# Side-chain replacements in a minibinder for an acetyltransferase

The starting design is a three-helix minibinder of 64 residues, set against an alphaproteobacterial acetyltransferase of the isoleucine patch superfamily. All structures and binding effects described here are computed rather than measured.

Target sequence: MSTTTTSPAAAPLAEAPERKAAGGARARRHRPHRKGPLRRLVMHLRNGIVWSRCWVYRRILRMDLHPSVRFSLKTRLDFTNPRGVHIGADTYLAFGAVVLSHDMSRLIHCDTRIGRNCFVGANAIVMPGVTIGDQVIVGSGAVVTADVPSHSIVAGNPAKVVKSGIRTRAFGILLDEYEQAVAAAAAERGAA

Starting design: EEEEEELIEEADYYMENGPPEAKARIFEEAYGRPFKPSNSILQYFLFQAILRYLRALREAEARR

Predicted structure:
Amino acid sequence: MSTTTTSPAAAPLAEAPERKAAGGARARRHRPHRKGPLRRLVMHLRNGIVWSRCWVYRRILRMDLHPSVRFSLKTRLDFTNPRGVHIGADTYLAFGAVVLSHDMSRLIHCDTRIGRNCFVGANAIVMPGVTIGDQVIVGSGAVVTADVPSHSIVAGNPAKVVKSGIRTRAFGILLDEYEQAVAAAAAERGAA
Amino acid sequence: EEEEEELIEEADYYMENGPPEAKARIFEEAYGRPFKPSNSILQYFLFQAILRYLRALREAEARR
Repeated sequence: MSTTTTSPAAAPLAEAPERKAAGGARARRHRPHRKGPLRRLVMHLRNGIVWSRCWVYRRILRMDLHPSVRFSLKTRLDFTNPRGVHIGADTYLAFGAVVLSHDMSRLIHCDTRIGRNCFVGANAIVMPGVTIGDQVIVGSGAVVTADVPSHSIVAGNPAKVVKSGIRTRAFGILLDEYEQAVAAAAAERGAA
Repeated sequence: EEEEEELIEEADYYMENGPPEAKARIFEEAYGRPFKPSNSILQYFLFQAILRYLRALREAEARR
């Protein structure tokens, strides 16, 4: 049972390094059995709610969202100037991401644009008036204060381009041939 | 397509709520390098590793 165990993670459990330290829980079957089904149920409910919210945002708040845009329950799109929010096809925004289209300190409404096939990472902030191109990955916690060219990965506060020339498919997922090389480059800063 | 949307939402949930040690191990298994939570780019790759892991789980369950 290779889990996946599992719990995916598991690995057993309460404990256990898989090396058999855990008293024979080796073979993998150990993900708590109920985790998978419960998580799938929660995700189905989230998907339905996100779809319904997207419909309300487009039709009632008049945000310019392509119907294929998806975002977490905890993503925050600007309700003060919703018509200033523009998001292209097949873009995903993770939990805690924020897209702003107004500047309350200057009382200005802006048009903030995100292209197609992007991934906006968890807790990232897209500042008012920014234009993000197509196939862009915004790293977790990034604060995007300036326009971002298509095919880029940006990170930091203020966000800077850390990689160019990437290609993504729907929801900002890197194509397989880019994934390993880009991950290796990103990890080298912390690798010994 | 609907399966991929579902997997992405599940991966997003796991990124927010999953056990840190399990996430670190998923990353290390996928890329052969230690996970560094402070690196926001590695957080994106953790998301991709989790997505792949969840897809593998569904395939294993479908076989039986």

On the binder's first helix, Ile8 rests against target Tyr92, Phe171 and Ile173, while Glu4, Glu5 and Glu16 pair with target Arg169, Arg70 and Lys74, respectively. On its third helix, Tyr44 lies against target Phe119 and Ile137 and hydrogen-bonds to the target backbone at Gly172 and Leu174. The second helix and following loop meet the target's C-terminal helix. Each trial modifies the template, meaning the best design so far.

## 1. Phe45Leu and Gln48Lys

In the third helix, binder Phe45 contacts target Leu174, Glu179, Val182 and Ala183, and binder Gln48 hydrogen-bonds to the backbone of target Leu174. If both replacements go ahead, the template is predicted to be outperformed.

Lys48 keeps the backbone bond and adds salt bridges to target Asp176 and Glu179, while Leu45 still meets target Val182 and Ala183. Matching this acidic patch plausibly explains the gain, although the pose shifts and neither replacement is isolated. Both are carried forward.

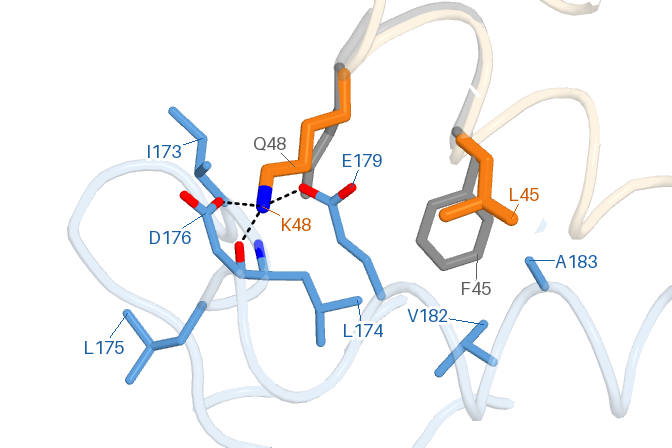
Gln48Lys and Phe45Leu beside target Asp176, Glu179 and Val182, with old side chains gray, new ones orange and target residues blue. Throughout, dashed lines are the polar contacts of just the one model drawn; the text goes by what most predictions agree on, which may be fewer bonds.

## 2. Asp12Ile and Leu45Val

Binder Asp12, in the first helix, hydrogen-bonds to target Tyr92 and the backbone of target Phe95; binder Leu45 touches target Val182 and Ala183. With these replacements present, modelled binding appears greatly diminished.

No reliable pose emerges. An isoleucine side chain cannot form aspartate's hydrogen bonds, and valine is shorter than leucine and less suited to helices, so either could be responsible.

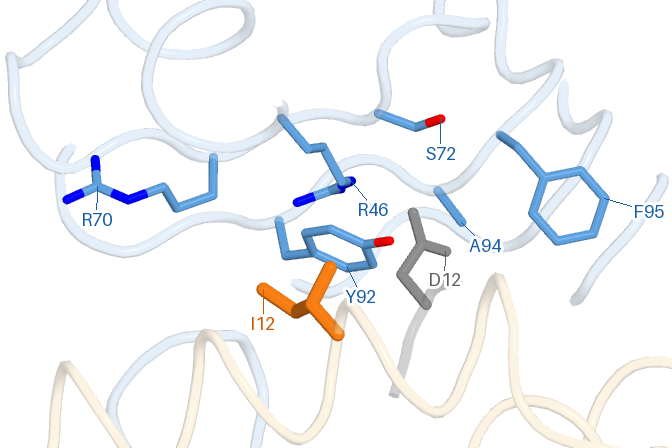
Asp12Ile with target Tyr92, Ala94 and Phe95.

## 3. Ile8His and Leu51Ile

Binder Ile8 and third-helix Leu51 both lean on target Ile173, the former also meeting target Tyr92 and Phe171. Incorporating the replacements is expected to reduce affinity sharply.

His8 loses target Tyr92, and Ile51 only grazes target Ile173. A more polar ring and altered branching probably leave this hydrophobic surface poorly covered.

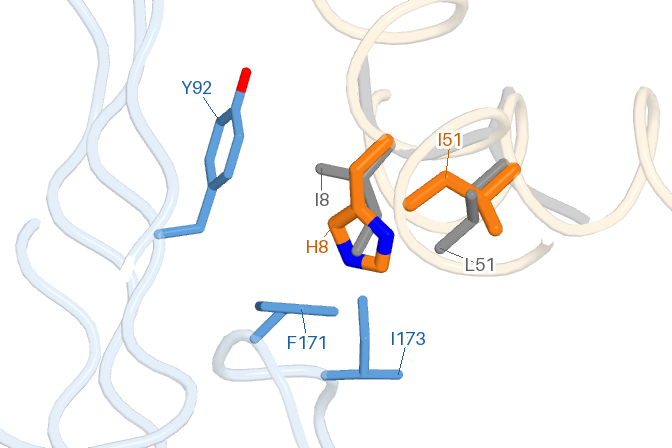
Ile8His and Leu51Ile with target Tyr92, Phe171 and Ile173.

## 4. Glu16Tyr and Arg64Tyr

Binder Glu16 pairs with target Lys74 and lies against target Phe95, while the binder's terminal Arg64 touches target Pro32. With tyrosine at both positions, the binder is predicted to hold the target far less firmly.

Its placement becomes uncertain. Removing the charge opposite target Lys74 is a plausible cause, though the terminal replacement may contribute.

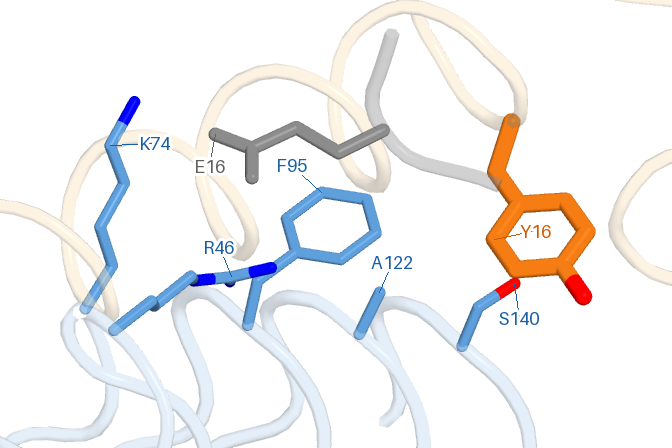
Glu16Tyr, laid onto the template's pose, near target Lys74 and Phe95.

## 5. Tyr31Asn and Glu61Ser

Binder Tyr31, in the second helix, only brushes target Glu179 and Gln180, and binder Glu61, in the third, scarcely reaches target Arg40. Against the template, the prediction is far worse.

The variant has no dependable pose, which such marginal contacts do not explain. Both new residues favor helices less, so the binder's own fold may suffer.

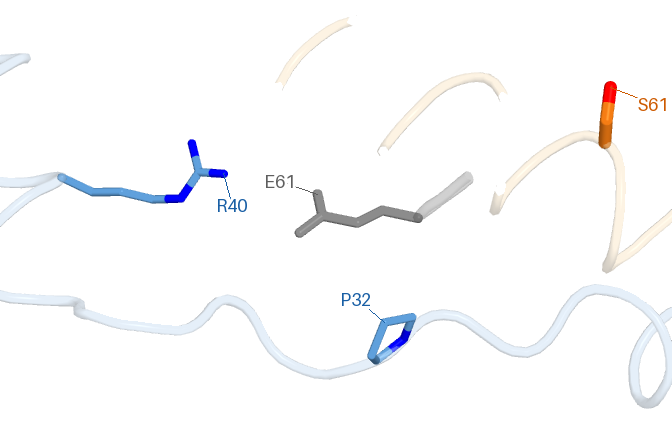
Glu61Ser, superposed on the template's pose, with target Pro32 and Arg40.

## 6. Tyr31Leu and Arg52Gln

Binder Tyr31 has little target contact, whereas Arg52, on the binder's third helix, forms salt bridges with target Asp176 and Glu179. If these replacements are made, the template is expected to remain much the better binder.

No trustworthy arrangement results. Neutral glutamine would forfeit charge pairing with the acidic patch, although losing the tyrosine may also matter.

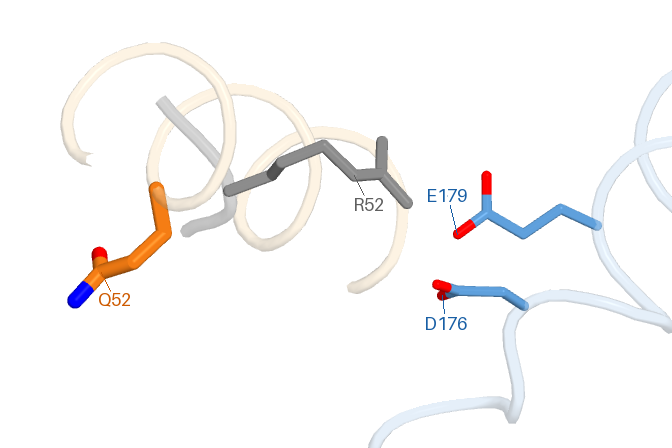
Arg52Gln, laid onto the template's pose, opposite target Asp176 and Glu179.

## 7. Leu42Glu and Leu51Tyr

These third-helix leucines touch target Ala186 and Ile173, respectively. In the presence of both replacements, computed binding appears enhanced.

Tyr51 preserves the contact with target Ile173 and adds a hydrogen bond to target Arg169, while Glu42 hardly meets the target. As the pose shifts, binder Arg33 also bonds to the backbone of target Ala183. Tyrosine's ring and hydroxyl seem suited to this mixed surface, but the credit belongs to the pair, and both enter the template.

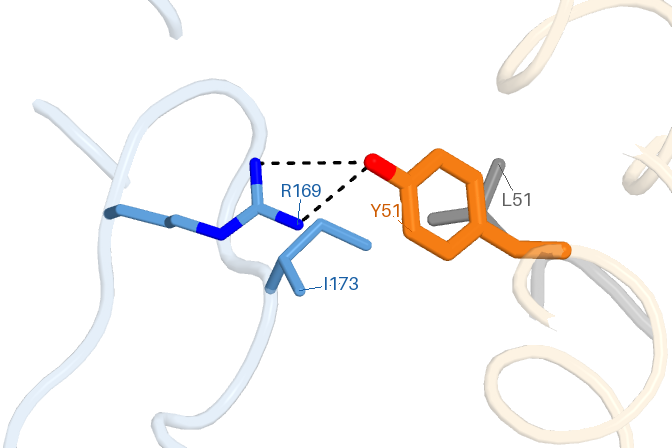
Leu51Tyr with target Arg169 and Ile173, the earlier binder laid onto the new pose.

## 8. Glu5Ala and Leu54Phe

Binder Glu5 pairs with target Arg70 and touches target Phe171; binder Leu54, in the third helix, meets target Pro32. Incorporating both replacements is predicted to leave affinity about the same, and the template is retained.

Ala5 keeps both neighbors without the salt bridge, and Phe54 makes no lasting contact. The lost interactions may be dispensable, or offset by new contact between binder Glu6 and target Asn47.

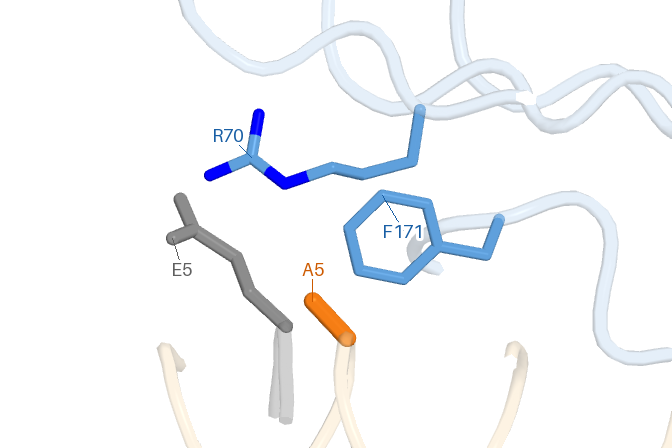
Glu5Ala beside target Arg70 and Phe171.

## 9. Arg25Asn and Asn39Leu

Binder Arg25, in the second helix, has no consistent target partner, while Asn39, in the following loop, hydrogen-bonds to the backbone of target Ala186. With both replaced, the modelled binder holds the target much less firmly.

The complex cannot be placed with confidence. Leucine lacks a hydrogen-bonding side chain, and asparagine at position 25 could weaken the helix.

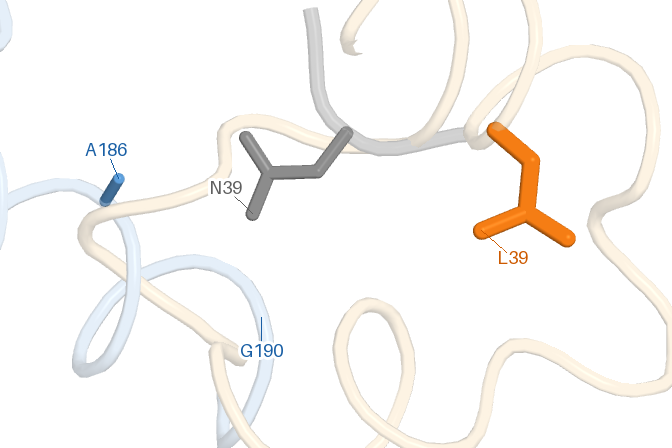
Asn39Leu, superposed on the template's pose, near target Ala186 and Gly190.

## 10. Ile41Trp and Tyr53Val

On the third helix, binder Ile41 nestles among target Ala155, Val162 and Ala186, and binder Tyr53 rests on target Pro32, bonding to its backbone. Relative to the template, the computed result is much worse.

Trp41 meets target Ile153 instead, Val53 has no stable contact, and binder Asn39 loses its bond to the target backbone. Tryptophan may be too bulky here, though its effect cannot be separated from the tyrosine's removal.

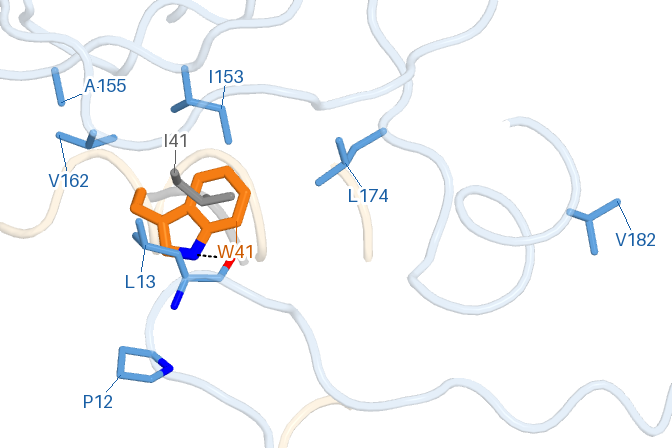
Ile41Trp with target Ile153, Ala155 and Val162.

## 11. Ile8Phe and Glu42Phe

Binder Ile8 sits against target Tyr92, Phe171 and Ile173, while binder Glu42 skims target Ala186. If both become phenylalanine, the template is predicted to be the better binder by far.

Phe8 additionally reaches target Phe119, and Phe42 covers target Ala186 and Ala187. However, binder Glu4 loses target Arg169 and Phe171, and binder Asp12 loses target Ala94. The added bulk may displace the first helix, costing more than the new packing supplies.

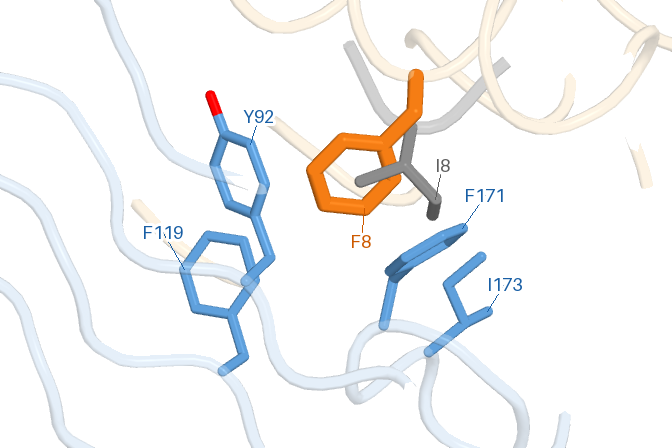
Ile8Phe among target Tyr92, Phe119, Phe171 and Ile173.

## 12. Glu6Phe and Phe47Gln

Binder Glu6, in the first helix, lightly touches target Met43 and Asn47; binder Phe47, in the third, lies against target Phe119 and Ile173. With these replacements present, predicted binding appears diminished.

Phe6 settles on target Asn47, but Gln47 retains only target Phe119, and binder Ile8 also loses target Ile173. Thinner coverage of this hydrophobic patch is a likely explanation.

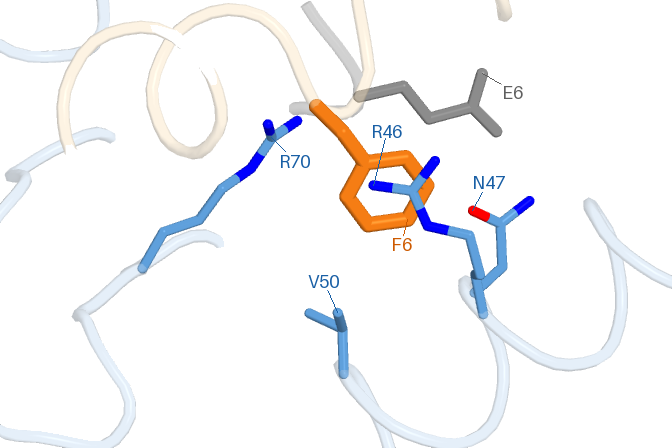
Glu6Phe near target Asn47, Val50 and Arg70.

## 13. Met15Phe and Glu16Gln

Late in the first helix, binder Met15 grazes target Phe95, and binder Glu16 pairs with target Lys74. Incorporating the replacements is expected to lower affinity substantially.

Both new residues contact target Phe95, but the salt bridge disappears, as do the target hydrogen bonds of binder Asn39 and Tyr51. Glutamine nearly matches glutamate in shape, suggesting that charge matters, although Phe15 could also drive the shift in pose.

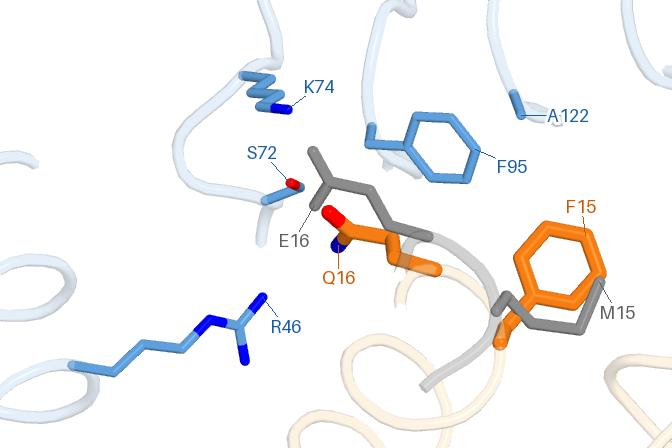
Glu16Gln and Met15Phe beside target Lys74 and Phe95.

## 14. Glu16Met and Asn39Tyr

Binder Glu16 engages target Lys74 and Phe95, and binder Asn39 bonds to the backbone of target Ala186. With both replaced, the binder is predicted to grip the target far less firmly.

Met16 keeps both neighbors but cannot form a salt bridge. Tyr39 exchanges the backbone bond for one to target Arg189. Together with the earlier variants, this suggests that packing substitutes poorly for the original polar interactions.

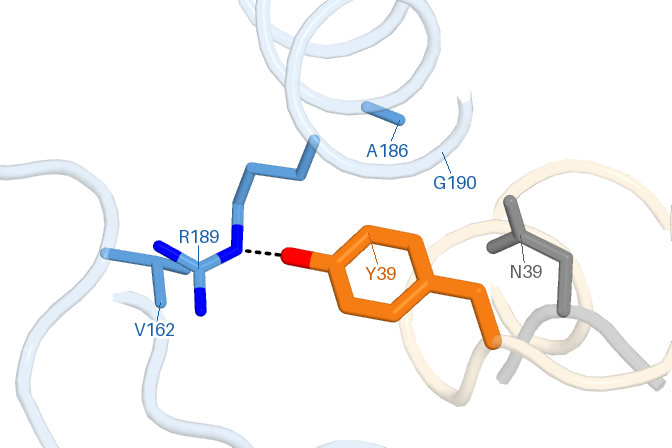
Asn39Tyr with target Ala186 and Arg189.

## 15. Tyr31Asn and Gln43Asn

In this template, binder Tyr31 hydrogen-bonds to target Glu179 and touches target Ala183, while binder Gln43, in the third helix, meets target Ser140. Compared with the template, the prediction is worse.

Asn31 has no persistent contact, Asn43 scarcely reaches target Ser140, and binder Arg33 loses its bond to target Ala183. Both asparagines may be too short to span the interface.

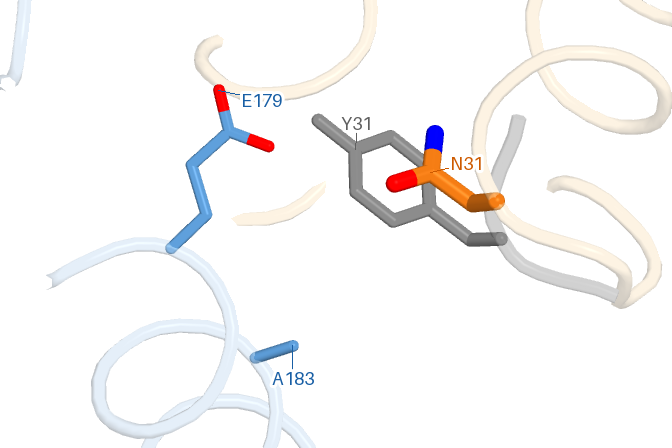
Tyr31Asn opposite target Glu179 and Ala183.

## The resulting design and the target's preferences

The best design comes from trial 7 and carries Leu42Glu, Phe45Leu, Gln48Lys and Leu51Tyr. It is predicted to bind better than the starting design, with a confidently modelled interface.

Final sequence: EEEEEELIEEADYYMENGPPEAKARIFEEAYGRPFKPSNSIEQYLLFKAIYRYLRALREAEARR

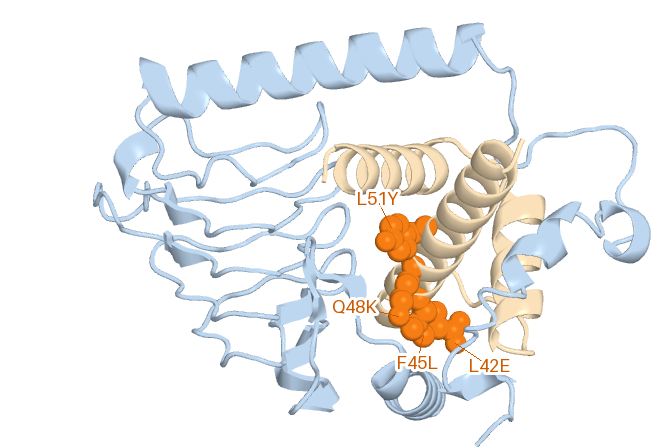
The final complex, with the target pale blue, the binder pale orange and side chains that differ from the start as orange spheres.

Because the replacements come in pairs, preferences at single positions remain inferences. The predictions favor covering the hydrophobic surface around target Phe119, Phe171 and Ile173 with binder Ile8 and the aromatic Phe47 and Tyr51, alongside the untested Tyr44. Medium-sized aliphatic side chains suit binder positions 41 and 45.

Around this core, they favor positive charges at binder positions 48 and 52 facing target Asp176 and Glu179, an acid at position 16 facing target Lys74, and hydrogen bonds from binder Asp12, Tyr31, Asn39 and Tyr51. They disfavor rings at positions 8 and 41, shorter side chains at position 31, and trading these well-placed polar groups for hydrophobic bulk.